# Fitting a nanobody to a DUF86 domain-containing protein

The most distinctive residue at this site is a glutamate lying beside a hydrophobic helical patch, so a binder has to accommodate a carboxylate while covering a greasy surface. The target is a DUF86 domain-containing protein, and the binder is a nanobody. All structures and outcomes here are computed, not measured.

Target: MRRDIKLYVNDILDAILAIEKFVEGMNFEKFKRDDKTSSAVIRKFEIIGEATKHIPDEIRQKYPNIPWKEMAGFRDKLIHFYFGIKYELVWNTIKIELPELKNKIEKVLKELGGE

Starting nanobody: EVQLVESGGGLVQPGGSLRLSCAASGFDFSEFPMYWVRQAPGKGLEWVATIKADGTRTYYVDSVKGRFTISRDNAKKSLYLQMNSLRAEDTAVYYCARGFLLPILIEYLFESFEYRGQGTLVTVSS

Predicted complex (target, then binder):
């Protein structure tokens, strides 16, 4: 049975929320030292990528301000990511980009009838 | 189709200033956050600055705070970097980059001109 589009969008949102919870109360130095947390964060980005691959082009075209192509690449691109030399990039993505992405994904979910 | 063209690099003395420009085409510029990324000779890529799509928020790596200013003009589809009080360690090729979640994907984005330009060289030397 195929999962419907709403379930995949929920998976993306749930992964974003999990990342926010994982880093709650941290600063960069604590994040950098916590291999368990940073590994969990990367896994959630991979889940975002997997769920995004199931979002059809029709939906992607309705929300051109969401970086669907980049998100879909997370699984393939992050599997070889080195946490130790890239912690600043992961942290900056979480702090700078993720809040806006969350708001955009919430809008998609609401408009798909999740009101 | 996506094109990003950097300009404004050159040779400048320490303490000097340069203004970099990036002309964007082939995508809806106003919908994307934009980045400046640099690569010093023989070094890896370094994120320098980010500006949100609407221009309301800017972010900088600590080494350039107070000296560099990122800005954008969405009507002209242009991104800028004002660099003041330049130091020898600012010597690098500077790239304009577009994207969402760019910092985490920086290495992969530089495999393709879809996300970045060809770069403009800034040399800070006496």
């Amino acid at each position: 049975m195929r999962r419907d589009i709403k379930l995949y969008v929920n998976d993306i949102l749930d992964a974003i929320l999990a990342i926010e919870k994982f880093v709650e109360g941290m600063n960069f130095e604590k994040f950098k030292r916590d291999d368990k947390t940073s590994s969990a964060v990367i896994r959630k980005f991979e889940i975002i990528g997997e769920a995004t691959k199931h979002i059809p082009d029709e939906i992607r075209q309705k929300y051109p301000n969401i970086p669907w192509k980049e998100m879909a690449g997370f699984r393939d691109k992050l599997i070889h990511f080195y946490f130790g030399i890239k912690y600043e990039l992961v942290w900056n993505t979480i702090k700078i980009e993720l809040p806006e992405l969350k708001n955009k994904i919430e809008k998609v979910l609401k408009e798909l009838g999740g009101e | 189709e996506v094109q990003l063209v950097e300009s404004g690099g050159g040779l400048v003395q320490p303490g000097g200033s340069l203004r970099l420009s990036c002309a964007a085409s082939g995508f809806d510029f106003s919908e994307f956050p934009m980045y400046w990324v640099r690569q010093a000779p023989g070094k890896g890529l370094e994120w320098v600055a980010t500006i949100k799509a609407d221009g309301t928020r800017t972010y900088y790596v600590d080494s350039v705070k107070g000296r560099f200013t990122i800005s954008r003009d969405n009507a002209k589809k242009s991104l800028y970097l004002q660099m003041n009080s330049l130091r020898a360690e600012d010597t690098a090729v500077y790239y304009c980059a577009r994207g969402f979640l760019l910092p985490i994907l920086i290495e992969y984005l530089f495999e393709s001109f879809e996300y970045r330009g060809q770069g403009t060289l800034v040399t800070v030397s006496s």

That glutamate is target E97, initially hydrogen-bonded to binder Y35. In the binder's CDR3, F100 rests against target P67 and L101, I104 against target F45, F74, L78 and V90, and L105 against target E70, F74 and K77. Every mutation is made on the incumbent, meaning the best nanobody so far.

## 1. E107Q

In this model, E107Q appears to leave binding about the same. Neither side chain at this CDR3 position touches the target consistently, which probably explains why removing the charge matters little. The incumbent stays.

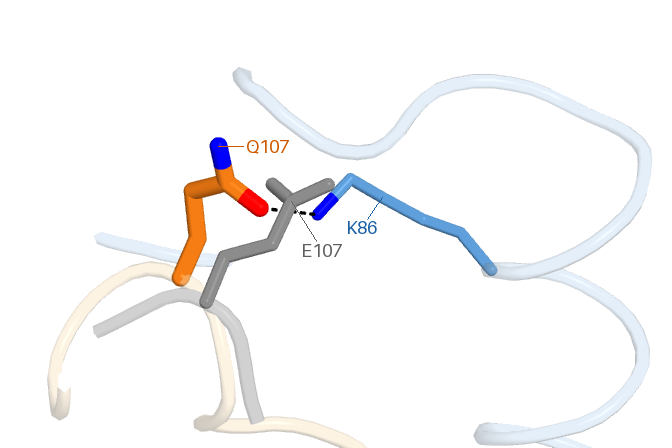
E107Q near target K86, with the old side chain gray, the new one orange and target residues blue. Each close-up shows one of several predicted models, with close polar atoms joined by dashes; a bond that most other predictions lack is treated as absent in the text.

## 2. E31N and P33Y

This CDR1 pair makes a poorer predicted binder than the incumbent and is dropped. Binder E31 and P33 normally touch target N65 and E97 respectively, but the variant cannot be placed reliably. Tyrosine may fit badly where the compact proline sits, though neither mutation is tested alone.

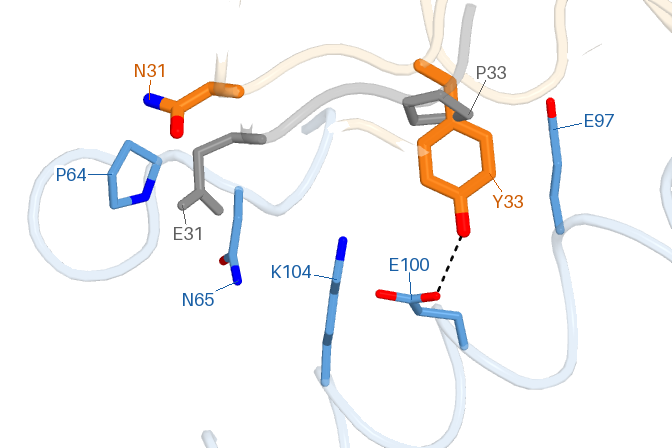
P33Y and E31N with target N65, E97 and E100.

## 3. E31T, F100D and I104W

It would seem that these mutations leave predicted affinity far lower, and none is kept. No dependable pose emerges. Besides altering the CDR1 contact with target N65, they put a charge at one hydrophobic anchor and a bulky indole at another; either could be costly.

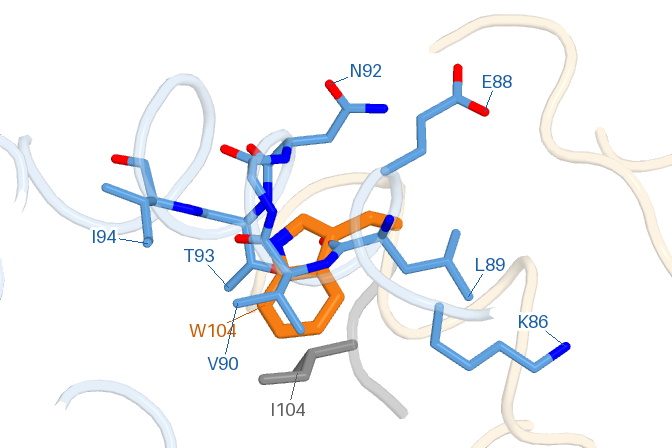
I104W laid onto the earlier design's pose, near target L89, V90 and T93.

## 4. F100N and E107Q

With F100N and E107Q, the nanobody is expected to bind far less avidly, so the incumbent stands. The variant's placement is uncertain. Since E107Q alone is neutral, suspicion falls on F100N: a small polar amide is probably poor cover for target P67 and L101.

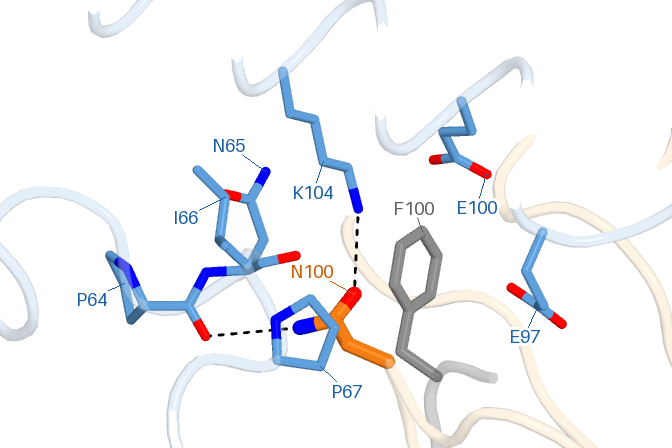
F100N with target N65, P67 and E97.

## 5. G99N, F100L and Y108E

The modelled interface for this CDR3 trio is likely worse than the incumbent's, and the variant is discarded. Without a trustworthy pose, the cause stays open. Replacing glycine may restrict the loop, leucine offers target P67 less surface, and glutamate removes the ring lying against target K77.

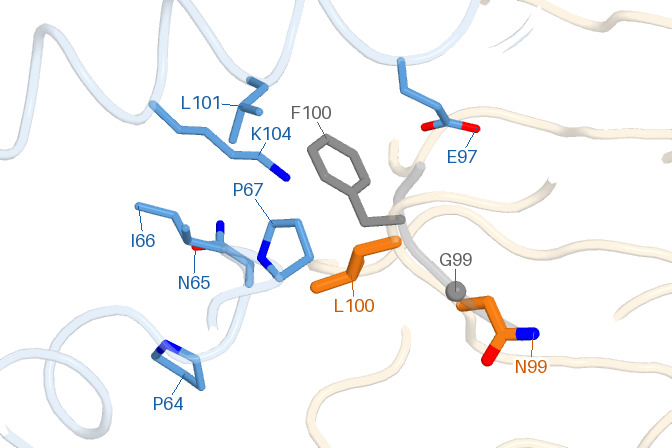
F100L and G99N with target P67, E97 and L101.

## 6. F100H and L105W

In this model, F100H with L105W appears to make binding far worse, and both are dropped. No clear binding mode remains. Histidine brings polarity beside target P67, while tryptophan may crowd target F74 and K77.

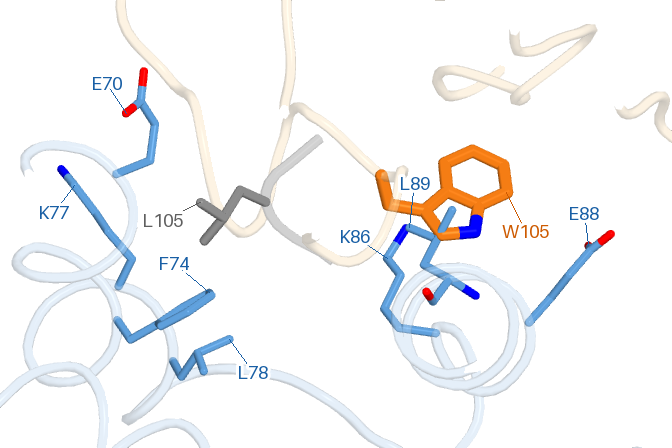
L105W laid onto the earlier design's pose, near target E70, F74 and K77.

## 7. P103L

Relative to the incumbent, P103L makes a better predicted binder and is carried forward. The CDR3 proline touches target L89, whereas leucine lies against target N92 and E97. The backbones of binder L102 and L103 now both hydrogen-bond to target E97. Proline lacks an amide hydrogen, so replacing it plausibly supplies a donor and lets the loop settle around the carboxylate.

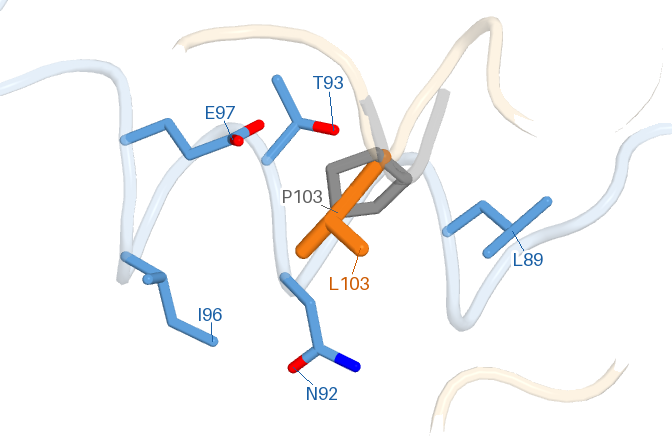
P103L with target L89, N92 and E97.

## 8. Y59V, I106V and E107R

These mutations seem to lower computed affinity and are not kept. In CDR2, valine still reaches target I96. In CDR3, position 106 moves from target L89 to F81 as the pose shifts, and arginine forfeits the salt bridge that the incumbent's E107 now makes with target K86. Binder K52 also loses its bridge to target E100, so weaker charge pairing may contribute.

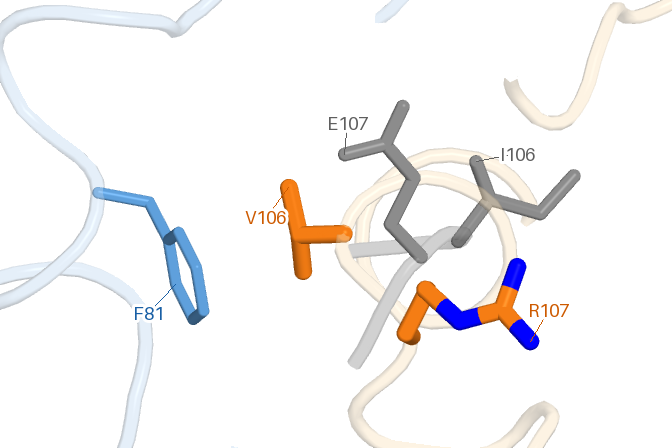
I106V and E107R with target F81, the old binder laid onto the new pose.

## 9. Y35T and Y115K

With Y35T and Y115K, the modelled nanobody may well bind less avidly, leaving the incumbent in place. The CDR1 tyrosine's hydrogen bond to target E97 disappears, as does the CDR3 tyrosine's to target E70. Neither replacement makes a lasting contact; threonine is presumably too short.

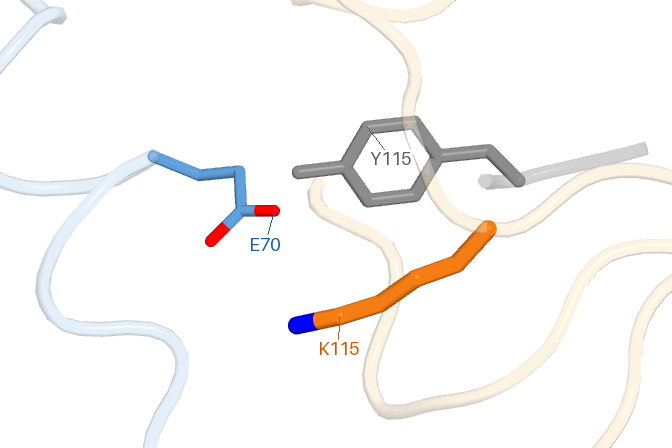
Y115K with target E70.

## 10. Y35R and L103D

The predicted interface for this pair is far worse, and the variant is rejected. Both original residues hydrogen-bond to target E97, and without them no convincing pose forms. Aspartate probably repels that glutamate, while arginine may not fit the tyrosine's space despite its complementary charge.

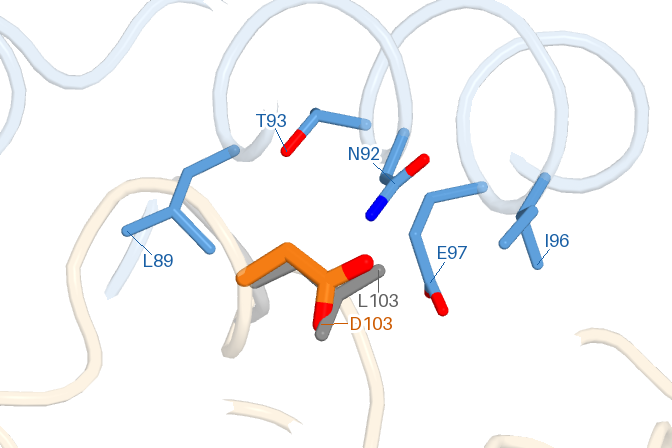
L103D with target N92, T93 and E97.

## 11. F100A, L105M and L109H

In this model, these CDR3 mutations appear to weaken binding, so the incumbent stays. Alanine only grazes target P67, although methionine keeps target F74 and K77 and histidine keeps target E70. Binder L101 and L102 lose backbone hydrogen bonds to target E97, suggesting a less well seated loop.

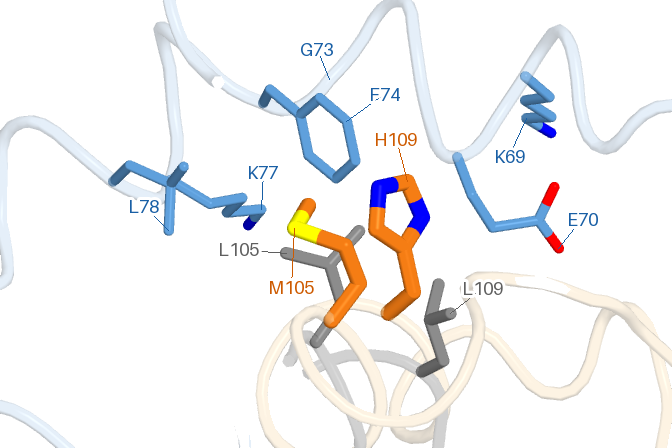
L105M and L109H with target E70, F74 and K77.

## 12. F32Y, P33M and Y115K

Together these make a better predicted binder, which becomes the incumbent. Two previously idle CDR1 positions reach the target: binder Y32 brushes target N65, and binder M33 rests on target E100. Lysine again gives up the hydrogen bond to target E70. The CDR1 gains may outweigh that loss, but no mutation is isolated. Tolerance of Y115K here also points toward Y35T as the problem in variant 9.

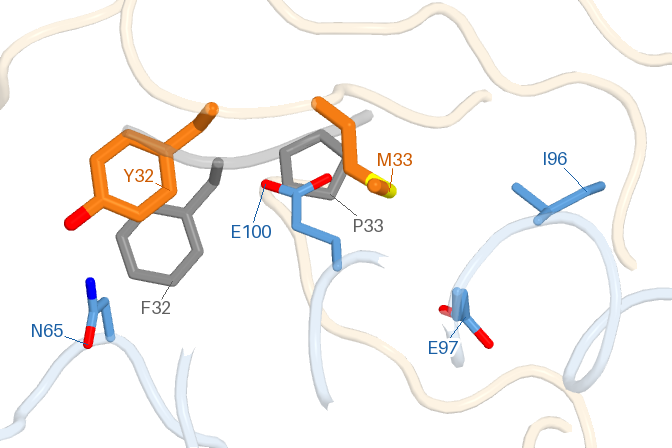
P33M and F32Y with target N65 and E100.

## 13. L101Y, I104L and L105F

It would seem that this CDR3 set leaves predicted affinity far lower, and it is discarded. Binder position 101 remains marginal, and phenylalanine retains the contacts of binder L105. Leucine at 104 picks up target L89 but loses target F45, L78 and F81. Isoleucine's branching may suit this pocket specifically, though the new rings could also displace the loop.

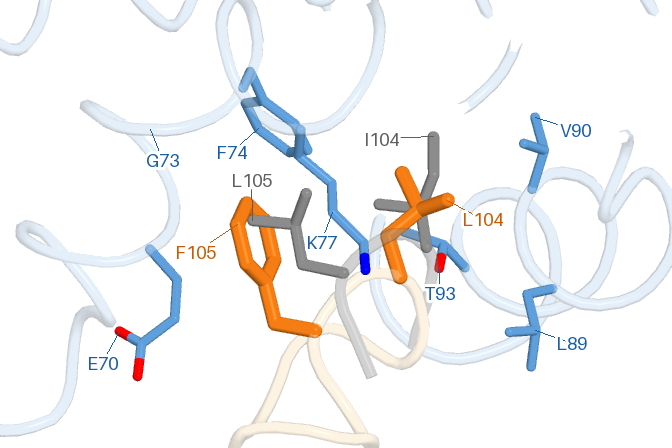
I104L and L105F with target F74, K77, L89 and V90.

## 14. F100V and L105K

With F100V and L105K, the nanobody is expected to bind less avidly, and neither is kept. Valine holds target P67 and K104 but loses target E97, E100 and L101. Lysine forms a salt bridge with target E70 while leaving target F74 and K77. The new charge pair apparently cannot repay the lost packing.

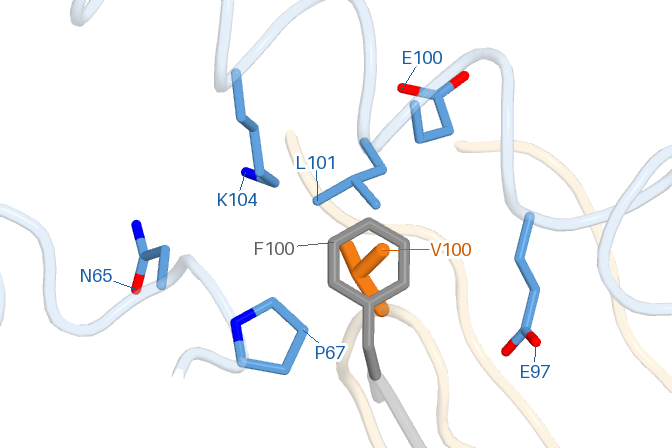
F100V with target P67, L101 and K104.

## 15. F100L and L102F

The modelled interface for F100L with L102F is likely better than the incumbent's, and both are kept. Leucine at 100 preserves the old contacts except target K104. Phenylalanine at 102 keeps target P67, E70, M71 and F74, retains the backbone bond to target E97, and adds packing against target E97 and L101. The smaller residue may make room for the larger, though their contributions are not separated.

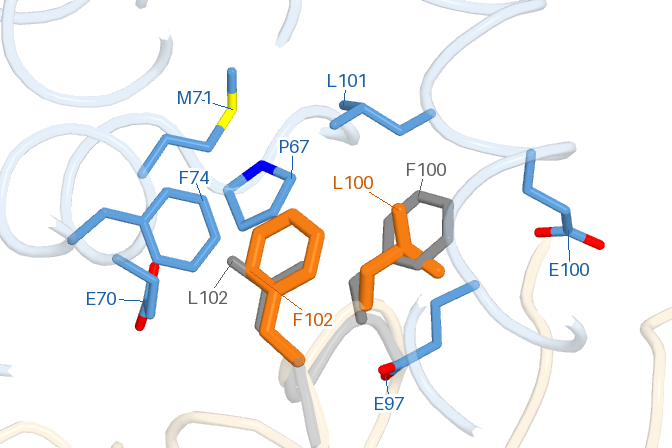
L102F and F100L with target P67, M71, F74, E97 and L101.

## What this target wants

The best design carries F32Y, P33M, F100L, L102F, P103L and Y115K, and is predicted to bind far better than the start.

Final nanobody: EVQLVESGGGLVQPGGSLRLSCAASGFDFSEYMMYWVRQAPGKGLEWVATIKADGTRTYYVDSVKGRFTISRDNAKKSLYLQMNSLRAEDTAVYYCARGLLFLILIEYLFESFEKRGQGTLVTVSS

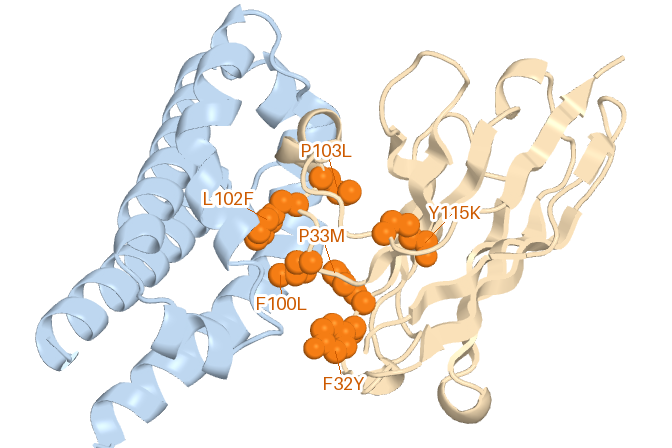
The final complex, target pale blue and binder pale orange, with mutated side chains as orange spheres.

The predictions favor surrounding target E97 with hydrogen-bond donors: binder Y35 and the backbone at 102 and 103, where leucine outperforms proline. Around these, they favor hydrophobic binder residues, namely leucine at 100 paired with phenylalanine at 102, isoleucine at 104 and leucine at 105. At the rim, binder M33 and K52 meet target E100, and binder E107 pairs with target K86.

They disfavor variants with polar or small residues at binder position 100, a charge at 103 or 105, or replacements for Y35 or I104. Most of those warnings come from combined mutations, so treat them as tendencies.